# Shaping a minibinder for a DUF982 protein

The target is a DUF982 domain-containing protein from Mesorhizobium.

Target sequence: MGAFLPVRIAFMNLKTTSFISSVAEARAAMDAGWKNKHLHSYRKALRLLEEAQAGTCRQSVAFAAFVKAARDQDMVVSDQPSEGLKRLDALASSIYEQARQLPRSV

Starting binder: PSRREIFRALKDIYPDLPDDVTRDFADILAMPPSEAALDRLDRIFERNARNYPGDEELYEVYFRLREMIEELL

Predicted complex (target, then binder):
Amino acid sequence: MGAFLPVRIAFMNLKTTSFISSVAEARAAMDAGWKNKHLHSYRKALRLLEEAQAGTCRQSVAFAAFVKAARDQDMVVSDQPSEGLKRLDALASSIYEQARQLPRSV
Amino acid sequence: PSRREIFRALKDIYPDLPDDVTRDFADILAMPPSEAALDRLDRIFERNARNYPGDEELYEVYFRLREMIEELL
Repeated sequence: MGAFLPVRIAFMNLKTTSFISSVAEARAAMDAGWKNKHLHSYRKALRLLEEAQAGTCRQSVAFAAFVKAARDQDMVVSDQPSEGLKRLDALASSIYEQARQLPRSV
Repeated sequence: PSRREIFRALKDIYPDLPDDVTRDFADILAMPPSEAALDRLDRIFERNARNYPGDEELYEVYFRLREMIEELL
């Protein structure tokens, strides 16, 4: 499995940021200065990263869980929604809501 | 909406995404939220990340769609 596009993370009590671009780096980062290691998203990310290192979880799945855990604790640098992201969110929400409301065929 | 309509909407939002990437994401959005949709999303992401290794929009769309579909399961 190759490297991912790096995510820039700010850990507690550090003046600099870290770029995390792999499952191995993300797993090591789980031991660094997190604001709250009891949150569900942190614990899920830890479990999935361990599973990915053991070969029982896709690396992209574990990496996505890591990024979500970091976002939930406001640790991702420059993590403001882009205009594209807002529009994507609206599009996807509309598609899924319309699918729920479609009339059933007889 | 149809897959073609979803493709066009995505192309309008992310005009710099490659067309094959945009088509792959449109296919996902045309599927109901499900474990099958997540599995396919992960597979297309890994392939497209290999083909376009620096594409920030590819990652942005992947992370957001994955989160949205998971929340709906």

Every structure and binding effect described here is a computed prediction, not a measurement.

## Round 1: A9R and D42A

The binder's A9 rests on target L91, and its D42 on target V61. What happens if the first gains a charge and the second loses one?

The variant scores below the starting design, which remains the baseline. R9 still meets L91, A42 only grazes the target, and binder Y62 gains a hydrogen bond to the backbone of target S60. These contacts do not explain the drop.

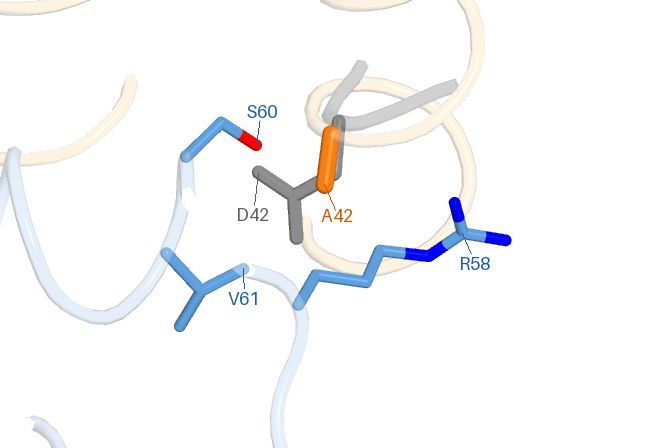
D42A beside target R58, S60 and V61, with the old side chain gray, the new one orange and target residues blue. Only one of the repeated predictions is pictured each time, with dashes for its possible hydrogen bonds; the discussion ignores those that don't recur across predictions.

## Round 2: F63L and R66H

In helix 4, binder F63 sits against the target's own F63, A64 and V67, while R66 touches target V61. Will shorter side chains serve?

This pair scores far below the baseline, with no reliable binding arrangement predicted. Leucine may underfill the hydrophobic patch, though histidine could also be responsible.

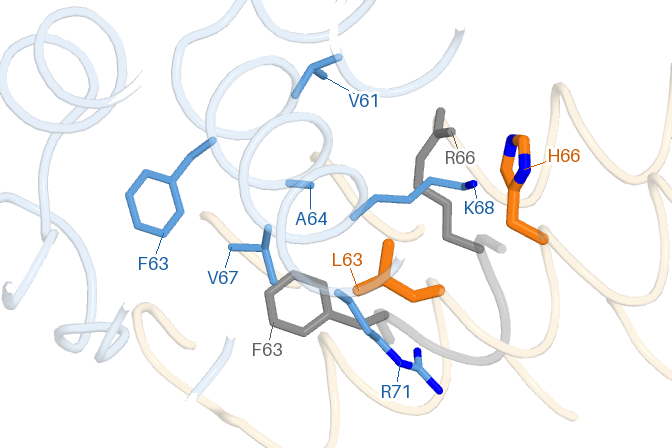
F63L and R66H near target V61, F63, A64 and V67.

## Round 3: L10K, Y14W and E67Q

Binder L10 contacts target L91, Y14 hydrogen-bonds to the backbone of target G84 and L85, and E67 pairs with target K68. How does replacing all three fare?

It scores far below the baseline, and the binder's placement becomes uncertain. Each mutation has a plausible cost: charge beside a leucine, a lost hydroxyl, a lost salt bridge.

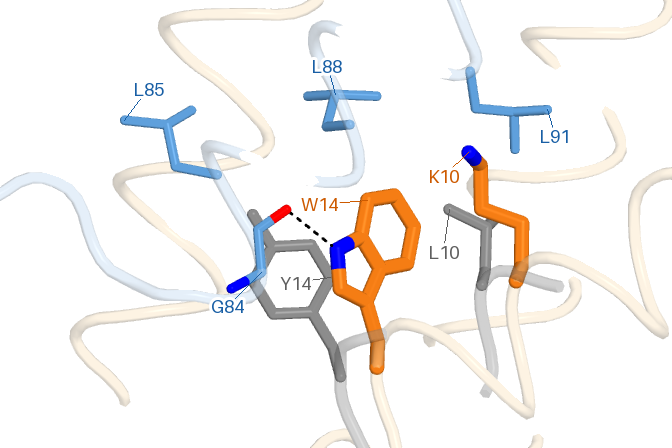
Y14W and L10K near target G84, L85, L88 and L91.

## Round 4: F63L and M68R

Binder F63 covers target F63, A64 and V67, and M68 lies against target A92 and S93. What does leucine do at 63 with arginine at 68?

The combination scores far below the baseline and yields no dependable complex. F63L is common to this result and round 2, making the lost ring the leading suspect.

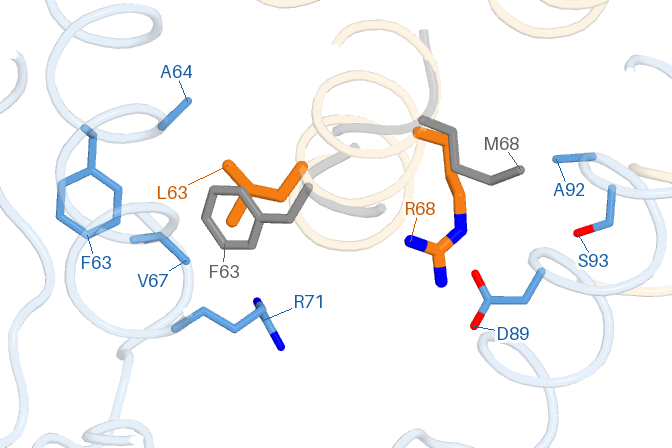
F63L and M68R near target F63, V67, D89 and A92.

## Round 5: D39T, F45W and D55E

Binder F45 in helix 3 leans on target F4 and S60, while D39 and D55 merely skim target R58 and L5, respectively. Is there room for a larger ring alongside two peripheral changes?

Together they score far below the baseline, leaving the docking unresolved. Tryptophan may crowd the site, but its effect is not isolated.

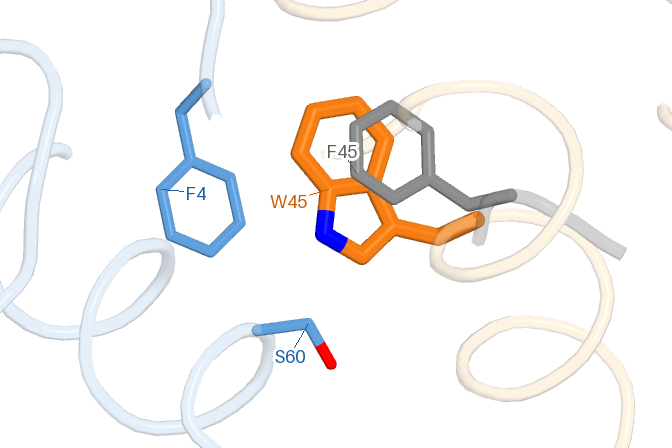
F45W beside target F4 and S60.

## Round 6: Y59D and R66I

Binder Y59 touches target F4 and L5 and hydrogen-bonds to the L5 backbone, and R66 meets target V61. Can aspartate and isoleucine take over?

The design scores far below the baseline, without a trustworthy fit. Aspartate is probably too short and too charged for this nonpolar loop, and losing R66 may add to the cost.

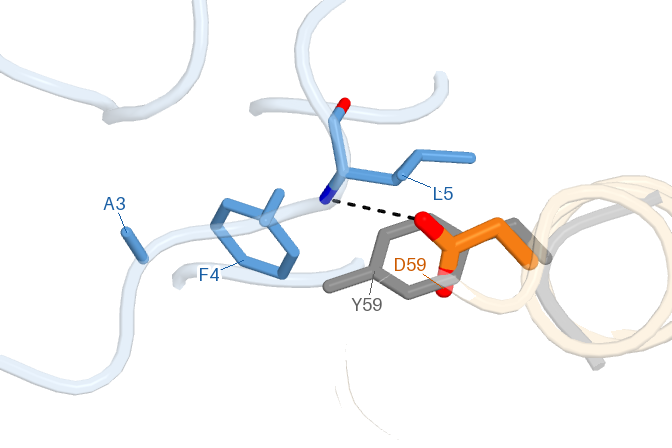
Y59D beside target A3, F4 and L5.

## Round 7: I28F and E70R

Binder I28 in helix 2 brushes target Y96, and E70 forms a salt bridge with target K44. What follows from adding a ring and reversing a charge?

The result scores far below the baseline, and no clear binding mode emerges. Arginine would likely repel K44, although phenylalanine's bulk may matter too.

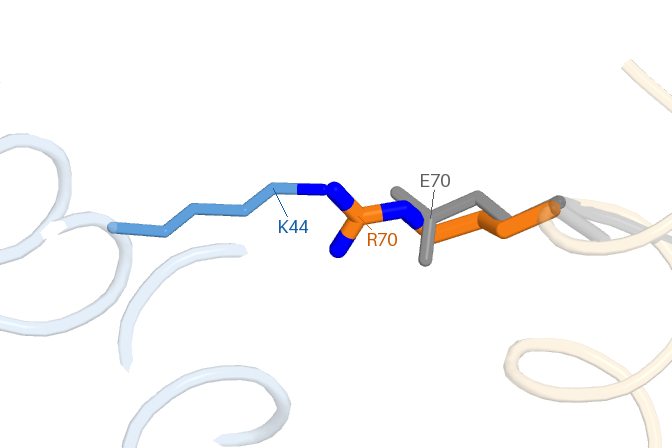
E70R near target K44, with the variant overlaid on the baseline's pose.

## Round 8: D55N and Y59Q

The binder's loop residue D55 just reaches target L5, while Y59 contacts target F4 and L5 and bonds to the L5 backbone. How do two neutral amides compare?

They score above the baseline, and both are carried forward. N55 stays peripheral, and Q59 gives up F4 but keeps the L5 contact and hydrogen bond. That bond may matter more than the ring, though either mutation could supply the gain.

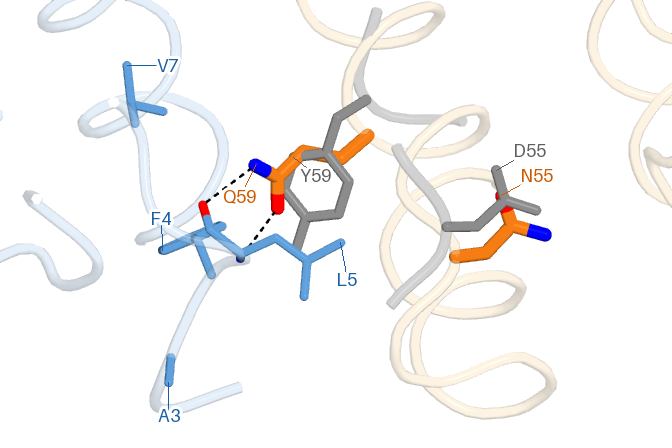
Y59Q and D55N near target F4, L5 and V7.

## Round 9: A9E and F63D

Binder A9 touches target L91, and binder F63 occupies the patch of target F63, A64 and V67. How do acids behave here?

This variant scores far below the baseline, with no credible placement. Burying a carboxylate among nonpolar groups is costly, which would fit the apparent need for a large hydrophobic residue at 63.

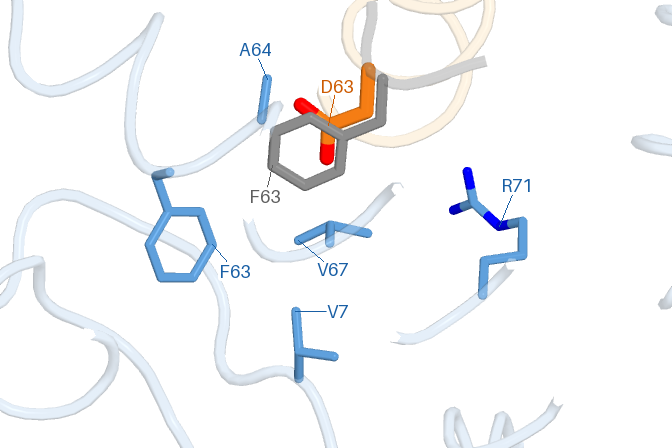
F63D among target V7, F63, A64, V67 and R71.

## Round 10: E56R and L72S

At opposite ends of helix 4, binder E56 touches target L5 and L72 touches target Y96. What comes of reversing one's charge and shrinking the other?

The pair scores above the baseline and joins it. R56 keeps L5 and adds a hydrogen bond to the backbone of target P6, while S72 only grazes Y96. The new bond is the likelier benefit, since arginine can donate to a carbonyl and glutamate cannot.

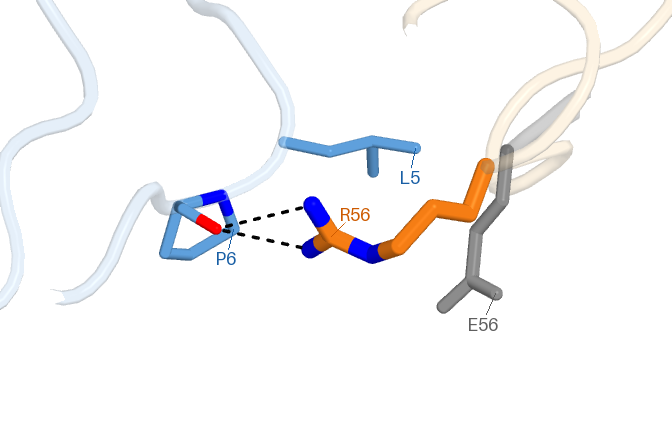
E56R beside target L5 and P6.

## Round 11: M31Y, R64F and I69V

Binder R64 lies along target L85 and L88 and forms a salt bridge with target D89. I69 contacts target Y96, which M31 skims. Do two aromatics and a valine suit this surface?

The trio scores below the baseline. Y31 and V69 keep similar contacts, and F64 meets the same neighbors without the salt bridge. That missing charge pair plausibly explains the decline.

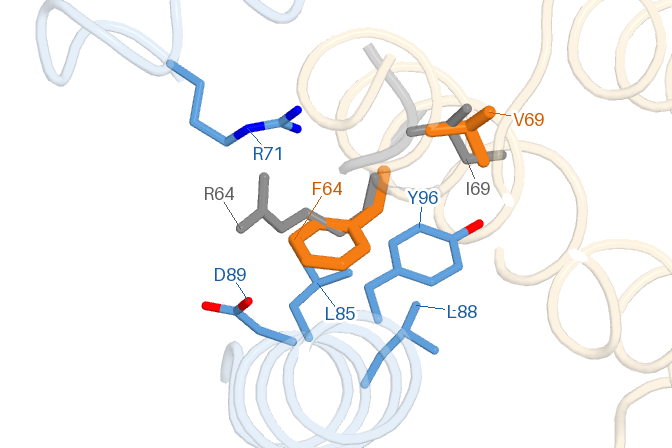
R64F and I69V near target L85, L88, D89 and Y96.

## Round 12: E46R and E67V

Binder E46 pairs with target R58 and hydrogen-bonds to target S60, while E67 lies against target K68. What if both acids go?

Without them, the design scores far below the baseline. R46 loses both bonds and puts positive charge near R58, and V67 has no lasting contact. This basic part of the target appears to favor acidic partners.

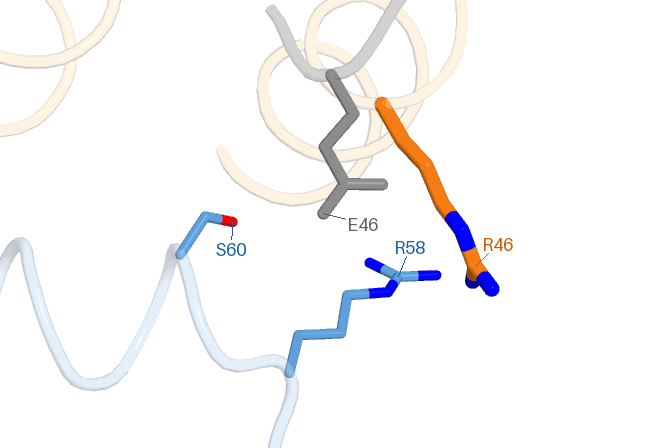
E46R beside target R58 and S60.

## Round 13: L65F, S72W and L73Y

Binder L65 touches target L88, S72 brushes target Y96, and terminal L73 makes no consistent contact. What do three aromatic rings bring?

The bulkier variant scores below the baseline. F65 stays on L88, Y73 remains free, and W72 spreads over target S93, Y96, E97 and R100. The contacts offer no clear cause, but broader coverage evidently guarantees nothing.

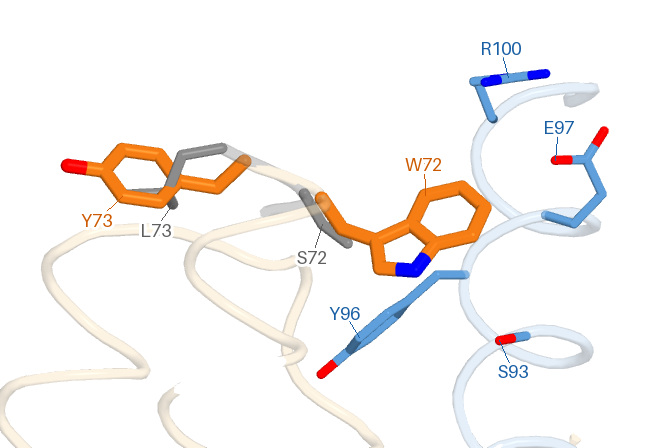
S72W and L73Y, with target S93, Y96, E97 and R100.

## Round 14: D42A, M68R and L73Q

Binder D42 now meets target R58 and V61, M68 meets target D89 and A92, and L73 has no regular partner. How do alanine, arginine and glutamine work together?

They score above the baseline, and all three are kept. R68 retains its neighbors and adds a salt bridge with D89, a likely source of the gain. A42 recedes, Q73 stays free, and binder Y62 bonds to the backbone of target S60, as in round 1. D42A and M68R both appeared in lower-scoring variants, so a group's outcome is no verdict on each member.

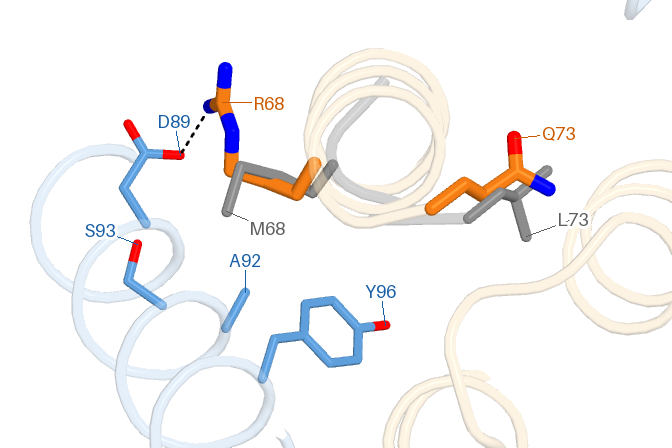
M68R and L73Q, with target D89, A92, S93 and Y96.

## Round 15: N55G, R56K and E67L

Binder N55 skims target L5, R56 bonds to the backbone of target P6, and E67 touches target K68 while pairing with target R71. Can glycine, lysine and leucine stand in?

This set scores far below the baseline. G55 loses contact, K56 keeps L5 but not the hydrogen bond, and L67 meets K68 and R71 without a salt bridge. Both missing polar links probably contribute.

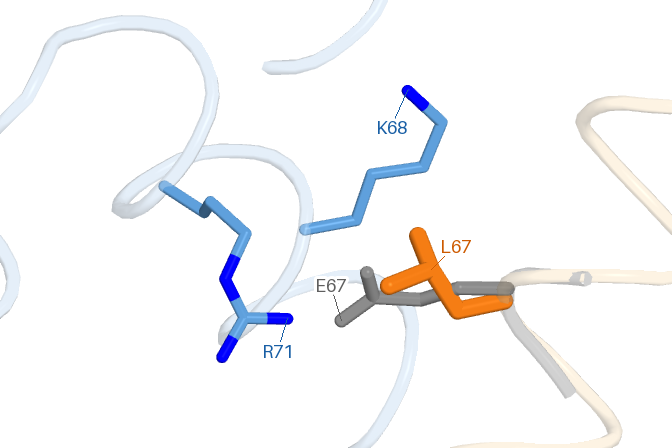
E67L beside target K68 and R71.

## Round 16: A9R and R66H

Binder A9 rests on target L91, and R66 on target V61. What happens when these two earlier mutations are combined?

The design scores far below the baseline. R9 keeps L91, but H66 shifts to target A64. Elsewhere, binder R56 loses its hydrogen bond and binder F63 loses target V67, so the long arginine at 66 may help seat helix 4.

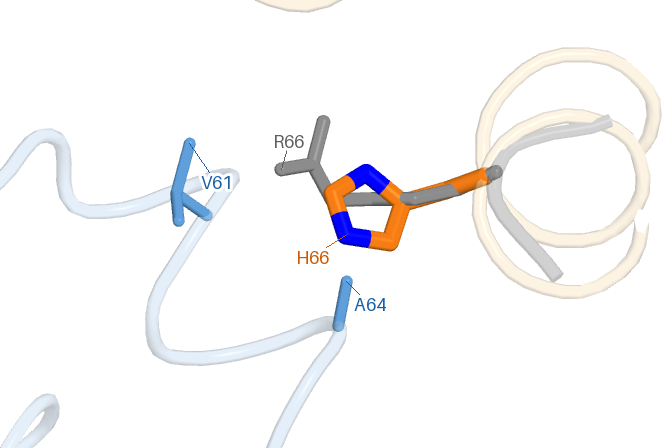
R66H near target V61 and A64.

## Round 17: M31H, L65F and E67L

Binder M31 brushes target Y96, L65 contacts target L88, and E67 pairs with target R71. How does the interface respond to two rings and a leucine?

The variant scores far below the baseline. H31 stays marginal, L67 loses the salt bridge, and F65 moves onto target L91, A92, I95 and Y96. Binder Y14 loses both hydrogen bonds to the target backbone, suggesting that the added bulk displaces the target's helix.

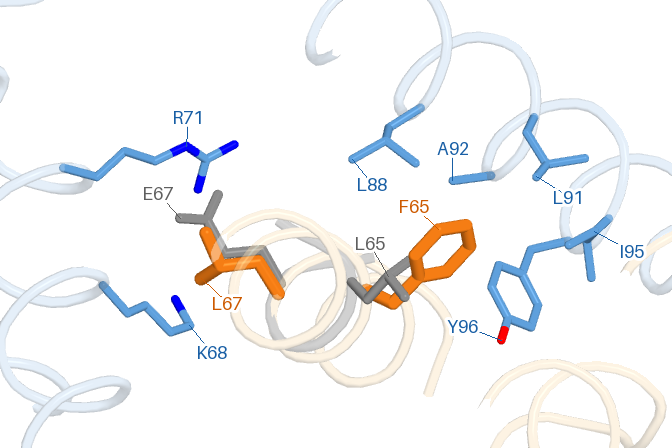
L65F and E67L near target K68, R71, L88, L91 and Y96.

## Round 18: A9R and E71D

Binder A9 touches target L91, while E71 has no persistent partner. What does arginine at 9 do alongside a shorter acid?

The pair scores about level with the baseline and is not adopted. R9 keeps L91 and D71 stays free. Position 9 seems to tolerate arginine, pointing to R66H as the main liability in round 16.

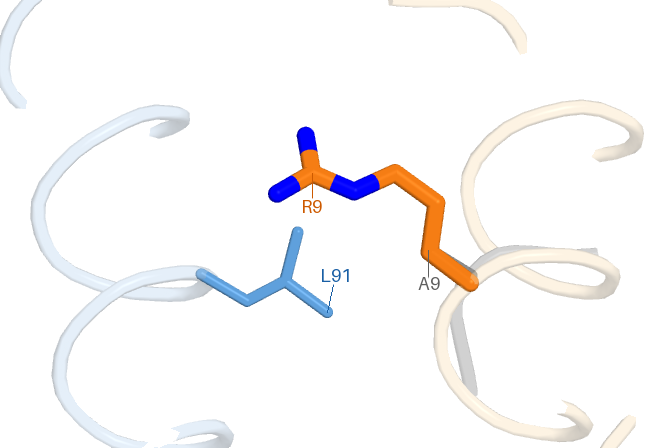
A9R beside target L91.

## The resulting design

The best design is the one from round 14, carrying D42A, D55N, E56R, Y59Q, M68R, L72S and L73Q. It scores far above the start, with a confidently predicted interface.

Final binder: PSRREIFRALKDIYPDLPDDVTRDFADILAMPPSEAALDRLARIFERNARNYPGNRELQEVYFRLRERIEESQ

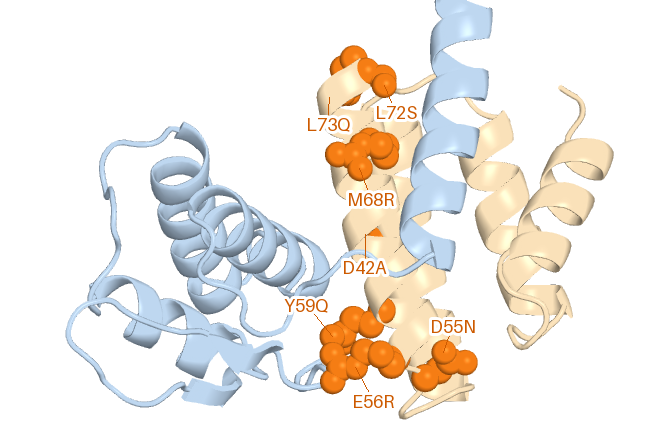
The whole final complex, with the target pale blue, the binder pale orange and side chains that differ from the start as orange spheres.

## What this target wants

The predictions favor a hydrophobic center on helix 4, with binder F63 against target F63, A64 and V67. Binder F45 covers target F4, while L10, L29, L65 and I69 line the target's helix from L88 to Y96.

Around these, they favor matched charges: acids at binder 46, 67 and 70 for target R58, K68 or R71, and K44, and arginines at 64 and 68 for target D89. Binder Y14, R56, Q59 and Y62 supply hydrogen bonds to the target backbone, and R66 appears worth keeping beside target V61.

They disfavor shrinking or charging position 63, removing those acids, and adding bulk at 45 or 65. Since mutations always came in groups, each of these preferences remains an inference.